# Nanobody variants against human ELP6

The target is human Elongator complex protein 6 (ELP6): MFVELNNLLNTTPDRAEQGKLTLLCDAKTDGSFLVHHFLSFYLKANCKVCFVALIQSFSHYSIVGQKLGVSLTMARERGQLVFLEGLKSAVDVVFQAQKEPHPLQFLREANAGNLKPLFEFVREALKPVDSGEARWTYPVLLVDDLSVLLSLGMGAVAVLDFIHYCRATVCWELKGNMVVLVHDSGDAEDEENDILLNGLSHQSHLILRAEGLATGFCRDVHGQLRILWRRPSQPAVHRDQSFTYQYKIQDKSVSFFAKGMSPAVL

The starting nanobody, numbered sequentially along its chain: QVQLVESGGGLVQAGGSLRLSCAASGFTFKRYVMAWFRRAPGKEREFVAAITRSGGYTYYTDSVEGRFTISRDHAKNTVSLQMNSLRPEDTAVYYCAADTSGWWMNSPDDYDYWGQGTRVTVSA

The predicted pose of the binder on its target:
Amino acid sequence: MFVELNNLLNTTPDRAEQGKLTLLCDAKTDGSFLVHHFLSFYLKANCKVCFVALIQSFSHYSIVGQKLGVSLTMARERGQLVFLEGLKSAVDVVFQAQKEPHPLQFLREANAGNLKPLFEFVREALKPVDSGEARWTYPVLLVDDLSVLLSLGMGAVAVLDFIHYCRATVCWELKGNMVVLVHDSGDAEDEENDILLNGLSHQSHLILRAEGLATGFCRDVHGQLRILWRRPSQPAVHRDQSFTYQYKIQDKSVSFFAKGMSPAVL
Amino acid sequence: QVQLVESGGGLVQAGGSLRLSCAASGFTFKRYVMAWFRRAPGKEREFVAAITRSGGYTYYTDSVEGRFTISRDHAKNTVSLQMNSLRPEDTAVYYCAADTSGWWMNSPDDYDYWGQGTRVTVSA
Repeated sequence: MFVELNNLLNTTPDRAEQGKLTLLCDAKTDGSFLVHHFLSFYLKANCKVCFVALIQSFSHYSIVGQKLGVSLTMARERGQLVFLEGLKSAVDVVFQAQKEPHPLQFLREANAGNLKPLFEFVREALKPVDSGEARWTYPVLLVDDLSVLLSLGMGAVAVLDFIHYCRATVCWELKGNMVVLVHDSGDAEDEENDILLNGLSHQSHLILRAEGLATGFCRDVHGQLRILWRRPSQPAVHRDQSFTYQYKIQDKSVSFFAKGMSPAVL
Repeated sequence: QVQLVESGGGLVQAGGSLRLSCAASGFTFKRYVMAWFRRAPGKEREFVAAITRSGGYTYYTDSVEGRFTISRDHAKNTVSLQMNSLRPEDTAVYYCAADTSGWWMNSPDDYDYWGQGTRVTVSA
């Protein structure tokens, strides 16, 4: 986890709020460092984590996790992390001769648009253990990323329904947290992307948006992070709080600077 | 250069209607979330309504919900605010605002571009 990001969010693994949806968003840049941050954060918080990885491999997250001080291999072996690897499973699901039930069966042509099996997988992965002793602090769902579902031909409404069911189970019933990544295409003609992004933003307590710089890459500034605190499911009855920082990604850390730092850095 | 120009303000009796319009130029209109804010005498700017880049979602402050309707026209690069059942407390200068963040915001500090405002006066 990135200590400087925790400082901006005024949180630590032992003090995190519960029952919340966090929306991660990127535009014209790669915001995946935010996913790695929250994955390592909640593993260090001793949470039960269900991670739906729709593009990247377990090996990819494991390599970055080691740099951030977590062993995904150990977390999975001890039952803390339930990891669904979309690309690896996609090959098995599509070419499976027996057509067994699968969380990703929506990849089969006959099951396109049906996310109920994925929701059932998440619910099963995060349900309370009947052992009589709480082993984990609280459940957490991470999804990287929901834009893949749109690229596979799912409608934004179907994806939003899936998130609403997950939120009702994970956040409301189980008092856990959710973190989801959505890519902002920035194209108003991409109506499904805009519907998904805005539908999720209405349900979110916290929104983090990583943006590319207008001038492209700078040696000392890699992008801009906007942080928005809001109340989901309420009209705007009080003023939301928004903060903007420039950032630089390093090997094991991310540095943040207040927006408006001198052009002399450039 | 970016410009937002409001029009349609005026004097109206309580219970009446007005339609505000904001003409946008100097930027790719479709990339912007559009909003209306207002400032009553002696008060700070407050959020009134917002519309998403695609027009797929609209948002309203509680005091205007059901009475006001925000809309946008991508062909004309305009955003409009239809104000019905006007009340004296709706008296304010109304401002059009734009931002590229991809979602609506209720703080004036989060919007990059502003119009000059149009005055709406609602008499008892």

All structures and binding outcomes here are computed predictions, not experimental measurements.

Design 1. The predicted outcome for Trp103→Tyr, compared with the starting nanobody, is a gain. In CDR3, the tryptophan rests against the target's Cys25, Ser201, Ile207 and Arg209. Tyrosine trades Cys25 for the target's Leu228 and keeps the rest, suggesting that a smaller ring with a hydroxyl suits this partly hydrophobic, partly polar patch. This design becomes the running best.

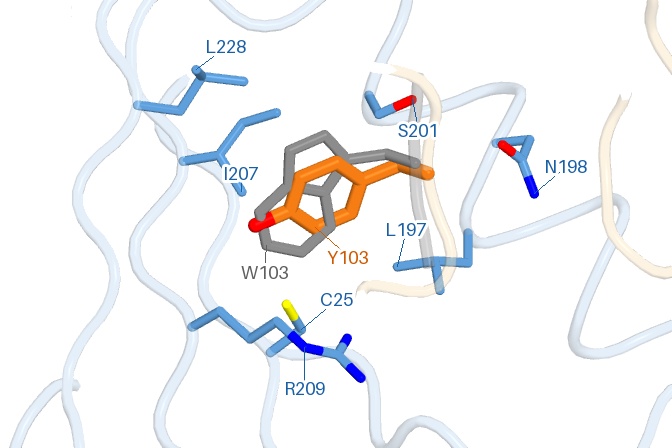
Trp103→Tyr, with the old side chain in gray, the new one in orange and target residues, including Cys25, Ile207 and Leu228, in blue. In every panel, a dashed line is a polar contact in that particular model; a bond that most other predictions lack is treated as absent in the text.

Design 2. The affinity of Met105→Tyr + Asn106→Arg is estimated to be far lower than that of the running best. In CDR3, Met105 only grazes the target's Arg226, Leu228, Arg230 and Asp240, while Asn106 lies against Asp240 and hydrogen-bonds to its backbone. The variant cannot be placed reliably on ELP6. Added bulk or a positive charge near the target's arginines could be responsible, but neither mutation can be singled out.

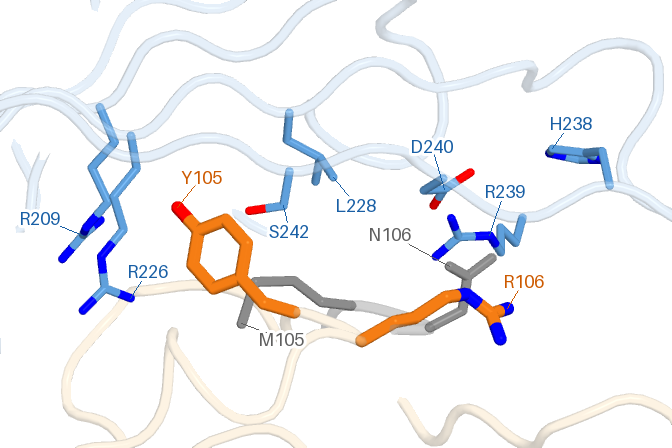
Met105→Tyr + Asn106→Arg, with target residues Arg226, Leu228, Arg239 and Asp240.

Design 3. The modelled interface for Arg53→Lys is likely much worse than that of the running best. Arg53 of CDR2 forms salt bridges with the target's Asp184 and Asp194 and touches Gly186, although it sits near the like charge of ELP6's Arg209. Lysine yields no dependable binding arrangement. Positive charge alone seems insufficient, perhaps because spanning both aspartates takes arginine's broad guanidinium group.

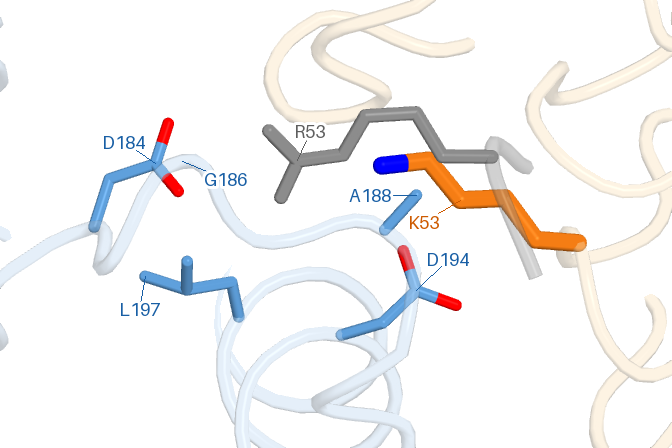
Arg53→Lys, with target residues Asp184, Gly186 and Asp194.

Design 4. Modelling suggests that, with Met105→Trp, the binder loses much of its affinity. Methionine's light contact with the target's Arg226, Leu228, Arg230 and Asp240 gives way to a complex too uncertain to interpret. A side chain that contributes little contact may still have no room to grow, which would also fit the result with tyrosine here in design 2.

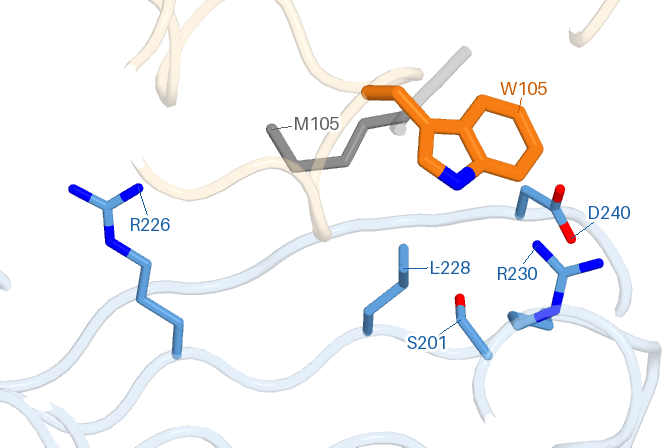
Met105→Trp, with target residues Arg226, Leu228, Arg230 and Asp240.

Design 5. After Asp110→Glu, the binder is expected to hold the target far more loosely than the running best does. Asp110 in CDR3 hydrogen-bonds to the target's Ser242, whereas the glutamate variant has no trustworthy placement. Since the charge is unchanged, the extra methylene may spoil that bond's geometry or the shape of the loop.

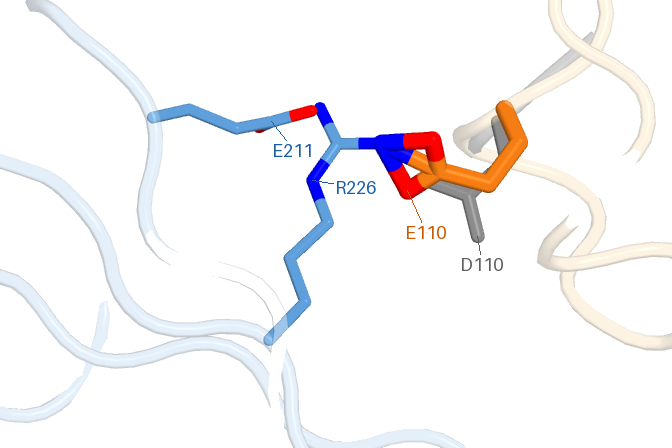
Asp110→Glu, with the old binder laid onto the new pose and target residues Glu211 and Arg226.

Design 6. Against the running best, the computed outcome for Tyr59→Thr is a wash. At this CDR2 position, ring packing against the target's His202 is replaced by a hydrogen bond to it. Elsewhere, the binder gains contacts with ELP6's Glu191 and Asp194 and loses others with Ala188, Ile195 and Leu228. These changes may offset one another, and the mutation is not carried forward.

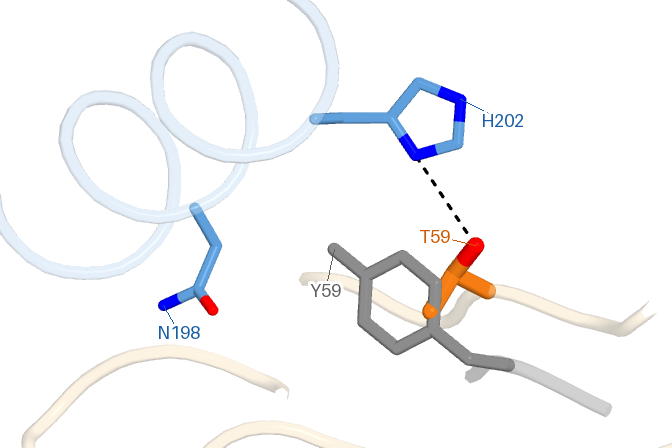
Tyr59→Thr, with target residues Asn198 and His202.

Design 7. The Thr52→Ser + Asn106→Thr variant has a higher estimated affinity than the running best. In CDR2, position 52 switches from leaning on the target's Asn198 to hydrogen-bonding with Asp194. In CDR3, Asn106 bonds to the backbone of the target's Asp240, while threonine engages that residue through its own backbone and hydroxyl. The binder's Ser54 and Tyr103 also reach ELP6's Glu191 and Leu197, respectively, and its Trp104 adds a backbone hydrogen bond to Asn198. Small hydroxyl side chains may let the loops settle better, though their separate contributions are unknown. Both mutations join Tyr103 in the running best.

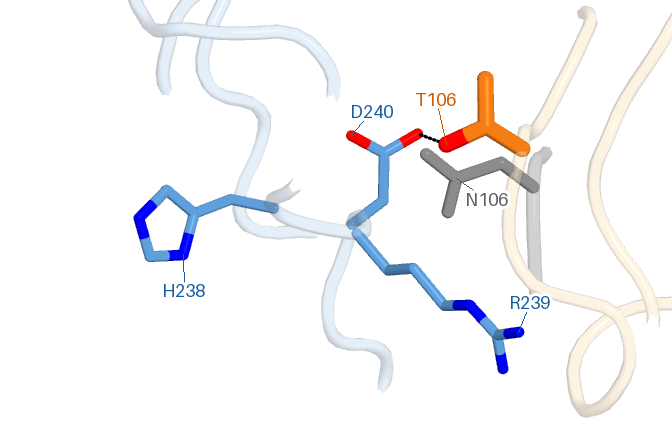
Asn106→Thr, with target residues His238, Arg239 and Asp240.

Design 8. The predicted interface for Trp104→Phe is likely far worse than that of the running best. This CDR3 tryptophan lies against the target's Asn198, His202 and Arg230, with backbone hydrogen bonds to Asn198 and Arg230. Phenylalanine gives up the Arg230 bond and the Asn198 packing. A ring without a polar group may sit poorly among these polar neighbors, although the contact changes look modest for so large a loss.

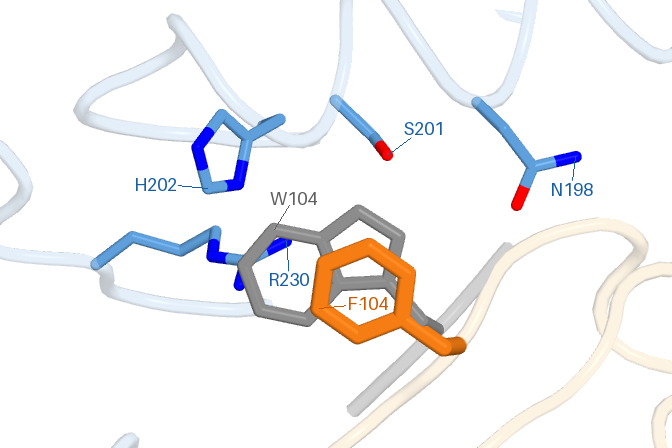
Trp104→Phe, with target residues Asn198, His202 and Arg230.

Design 9. Modelling suggests that Trp104→His costs the binder a little affinity. Of tryptophan's contacts, histidine retains only the backbone hydrogen bond to the target's Arg230. The nanobody shifts: its Ser52 and Lys30 release ELP6's Asp194 and Ala188, while its Arg31 picks up Gly186 and Ala188 and its Tyr59 bonds to Asn198. These new contacts may cushion the loss.

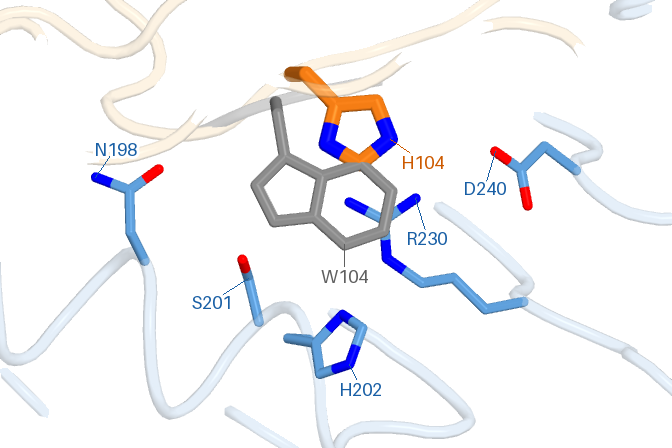
Trp104→His, with target residues Asn198, His202, Arg230 and Asp240.

Design 10. After Trp104→Arg, the binder is predicted to grip the target more loosely than the running best does. Arginine forms a salt bridge with the target's Asp240, but forfeits tryptophan's packing and backbone bonds and brings a positive charge close to ELP6's Arg230. The binder's Ser52 again loses its bond to Asp194 on the target. The new salt bridge apparently cannot cover these costs.

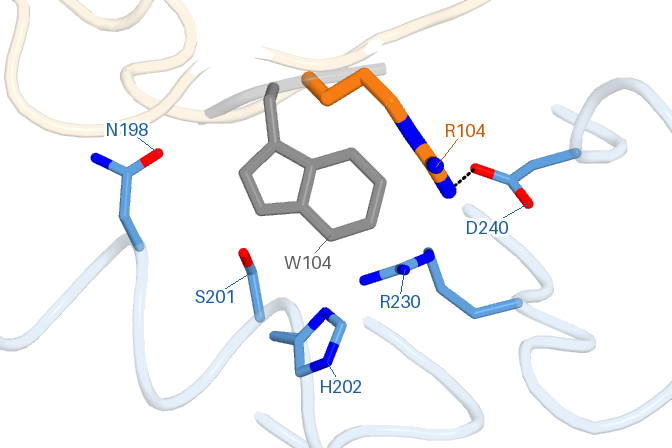
Trp104→Arg, with target residues His202, Arg230 and Asp240.

Design 11. The predicted binding outcome for Trp104→Tyr, relative to the running best, is a gain. Tyrosine preserves the backbone bonds to the target's Asn198 and Arg230 and the packing against His202 and Arg230. It loses the Asn198 packing but adds a hydrogen bond to His202. The contrast with phenylalanine points to the hydroxyl as the useful feature. Tyr104 is carried into the running best.

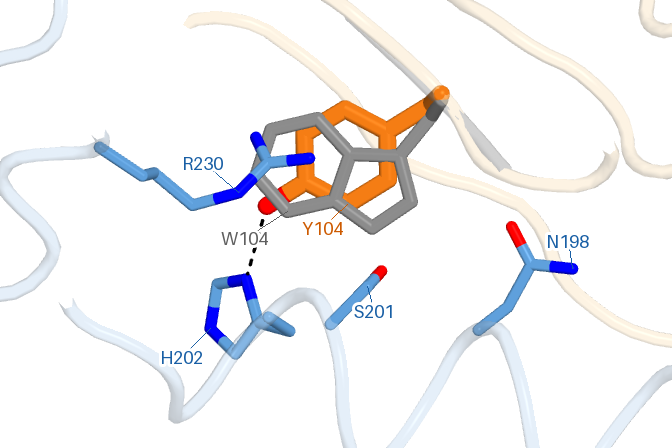
Trp104→Tyr, with target residues Asn198, His202 and Arg230.

Design 12. The affinity of Tyr103→Asp is estimated to fall far below that of the running best. The tyrosine nestles among the target's Leu197, Ser201, Ile207, Arg209 and Leu228, and with aspartate no credible complex emerges. Despite the nearby arginine, a short carboxylate probably cannot cover the hydrophobic surface as either aromatic residue does, and would be costly to bury.

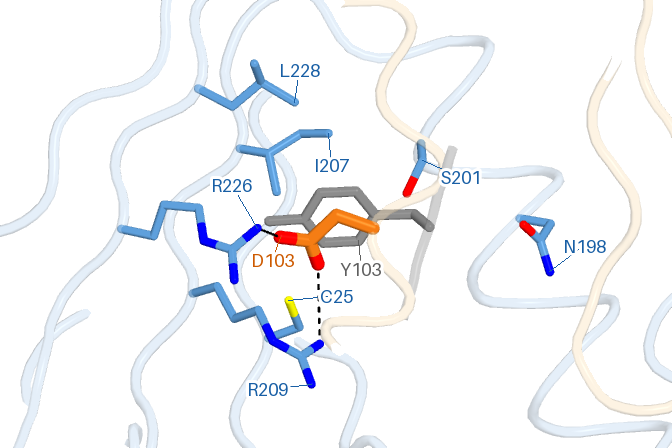
Tyr103→Asp, with target residues Ser201, Ile207, Arg209 and Leu228.

Design 13. The computed interface for Ser54→Tyr is likely much poorer than that of the running best. Ser54 in CDR2 touches the target's Glu191 and Asp194, bonding to the latter through both backbone and hydroxyl. Tyrosine spreads along the target's loop and hydrogen-bonds to its backbone from Asp187 to Asp190, but loses the side-chain bond to Asp194. The binder's Tyr104 also loses its backbone bond to ELP6's Asn198. Broader contact seems a poor substitute for these particular bonds.

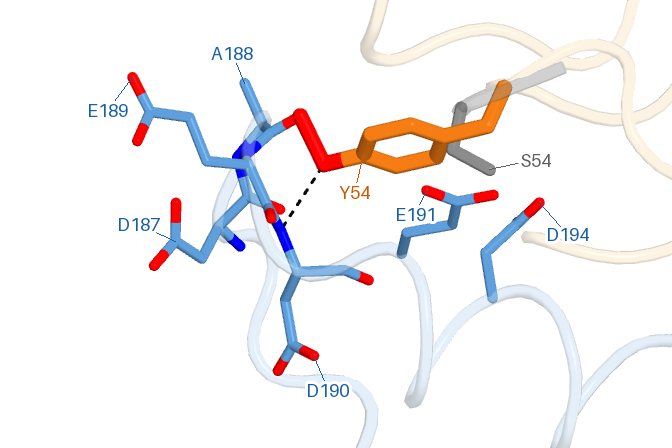
Ser54→Tyr, with target residues Asp187 through Glu191 and Asp194.

Design 14. Modelling suggests that, with Ser52→Gln, the binder's affinity drops sharply. Like serine, glutamine hydrogen-bonds to the target's Asp194, and it adds a bond and packing with Asn198. However, the binder's Ser54 no longer rests against ELP6's Glu191 and Asp194. The longer side chain may displace CDR2, but with other contacts gained, the size of the loss is not well explained.

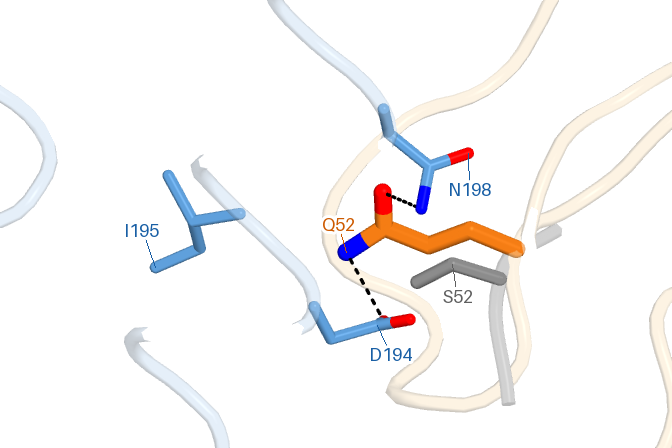
Ser52→Gln, with target residues Asp194, Ile195 and Asn198.

The best overall is design 11, carrying Thr52→Ser + Trp103→Tyr + Trp104→Tyr + Asn106→Thr. It is predicted to bind far better than the starting nanobody, and its interface is modelled with confidence.

Its sequence: QVQLVESGGGLVQAGGSLRLSCAASGFTFKRYVMAWFRRAPGKEREFVAAISRSGGYTYYTDSVEGRFTISRDHAKNTVSLQMNSLRPEDTAVYYCAADTSGYYMTSPDDYDYWGQGTRVTVSA

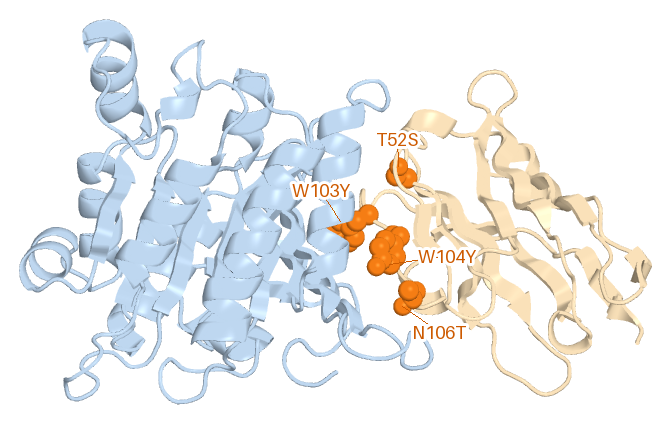
The whole final complex, with the target in pale blue, the binder in pale orange and side chains that differ from the start as orange spheres.

The predictions favor a binder that engages ELP6 mainly through CDR2 and CDR3. In CDR3, position 103 is best served by an aromatic ring against the target's Leu197, Ile207 and Leu228, with tyrosine ahead of tryptophan. Position 104 also favors tyrosine, which bonds to the target's His202 while preserving backbone bonds to Asn198 and Arg230. In CDR2, arginine at 53 spans the target's Asp184 and Asp194, and small serines at 52 and 54 add hydrogen bonds to Asp194.

Around this core, the predictions favor keeping the binder's Met105 and Asp110, and they support Thr106, though only as tested together with Ser52. Position 59 accepts tyrosine or threonine. The salt bridges from the binder's Lys30 and Asp99 to the target's Glu189 and Arg226 are present in both the starting and final designs, but their importance is untested.

The predictions argue against extra bulk at binder positions 52, 54 and 105, against aspartate at 103, and against phenylalanine, arginine or, more mildly, histidine at 104. Even charge-preserving swaps at 53 and 110 fare badly, so this surface appears to reward exact reach and hydrogen-bond geometry more than matching charge or added contact alone.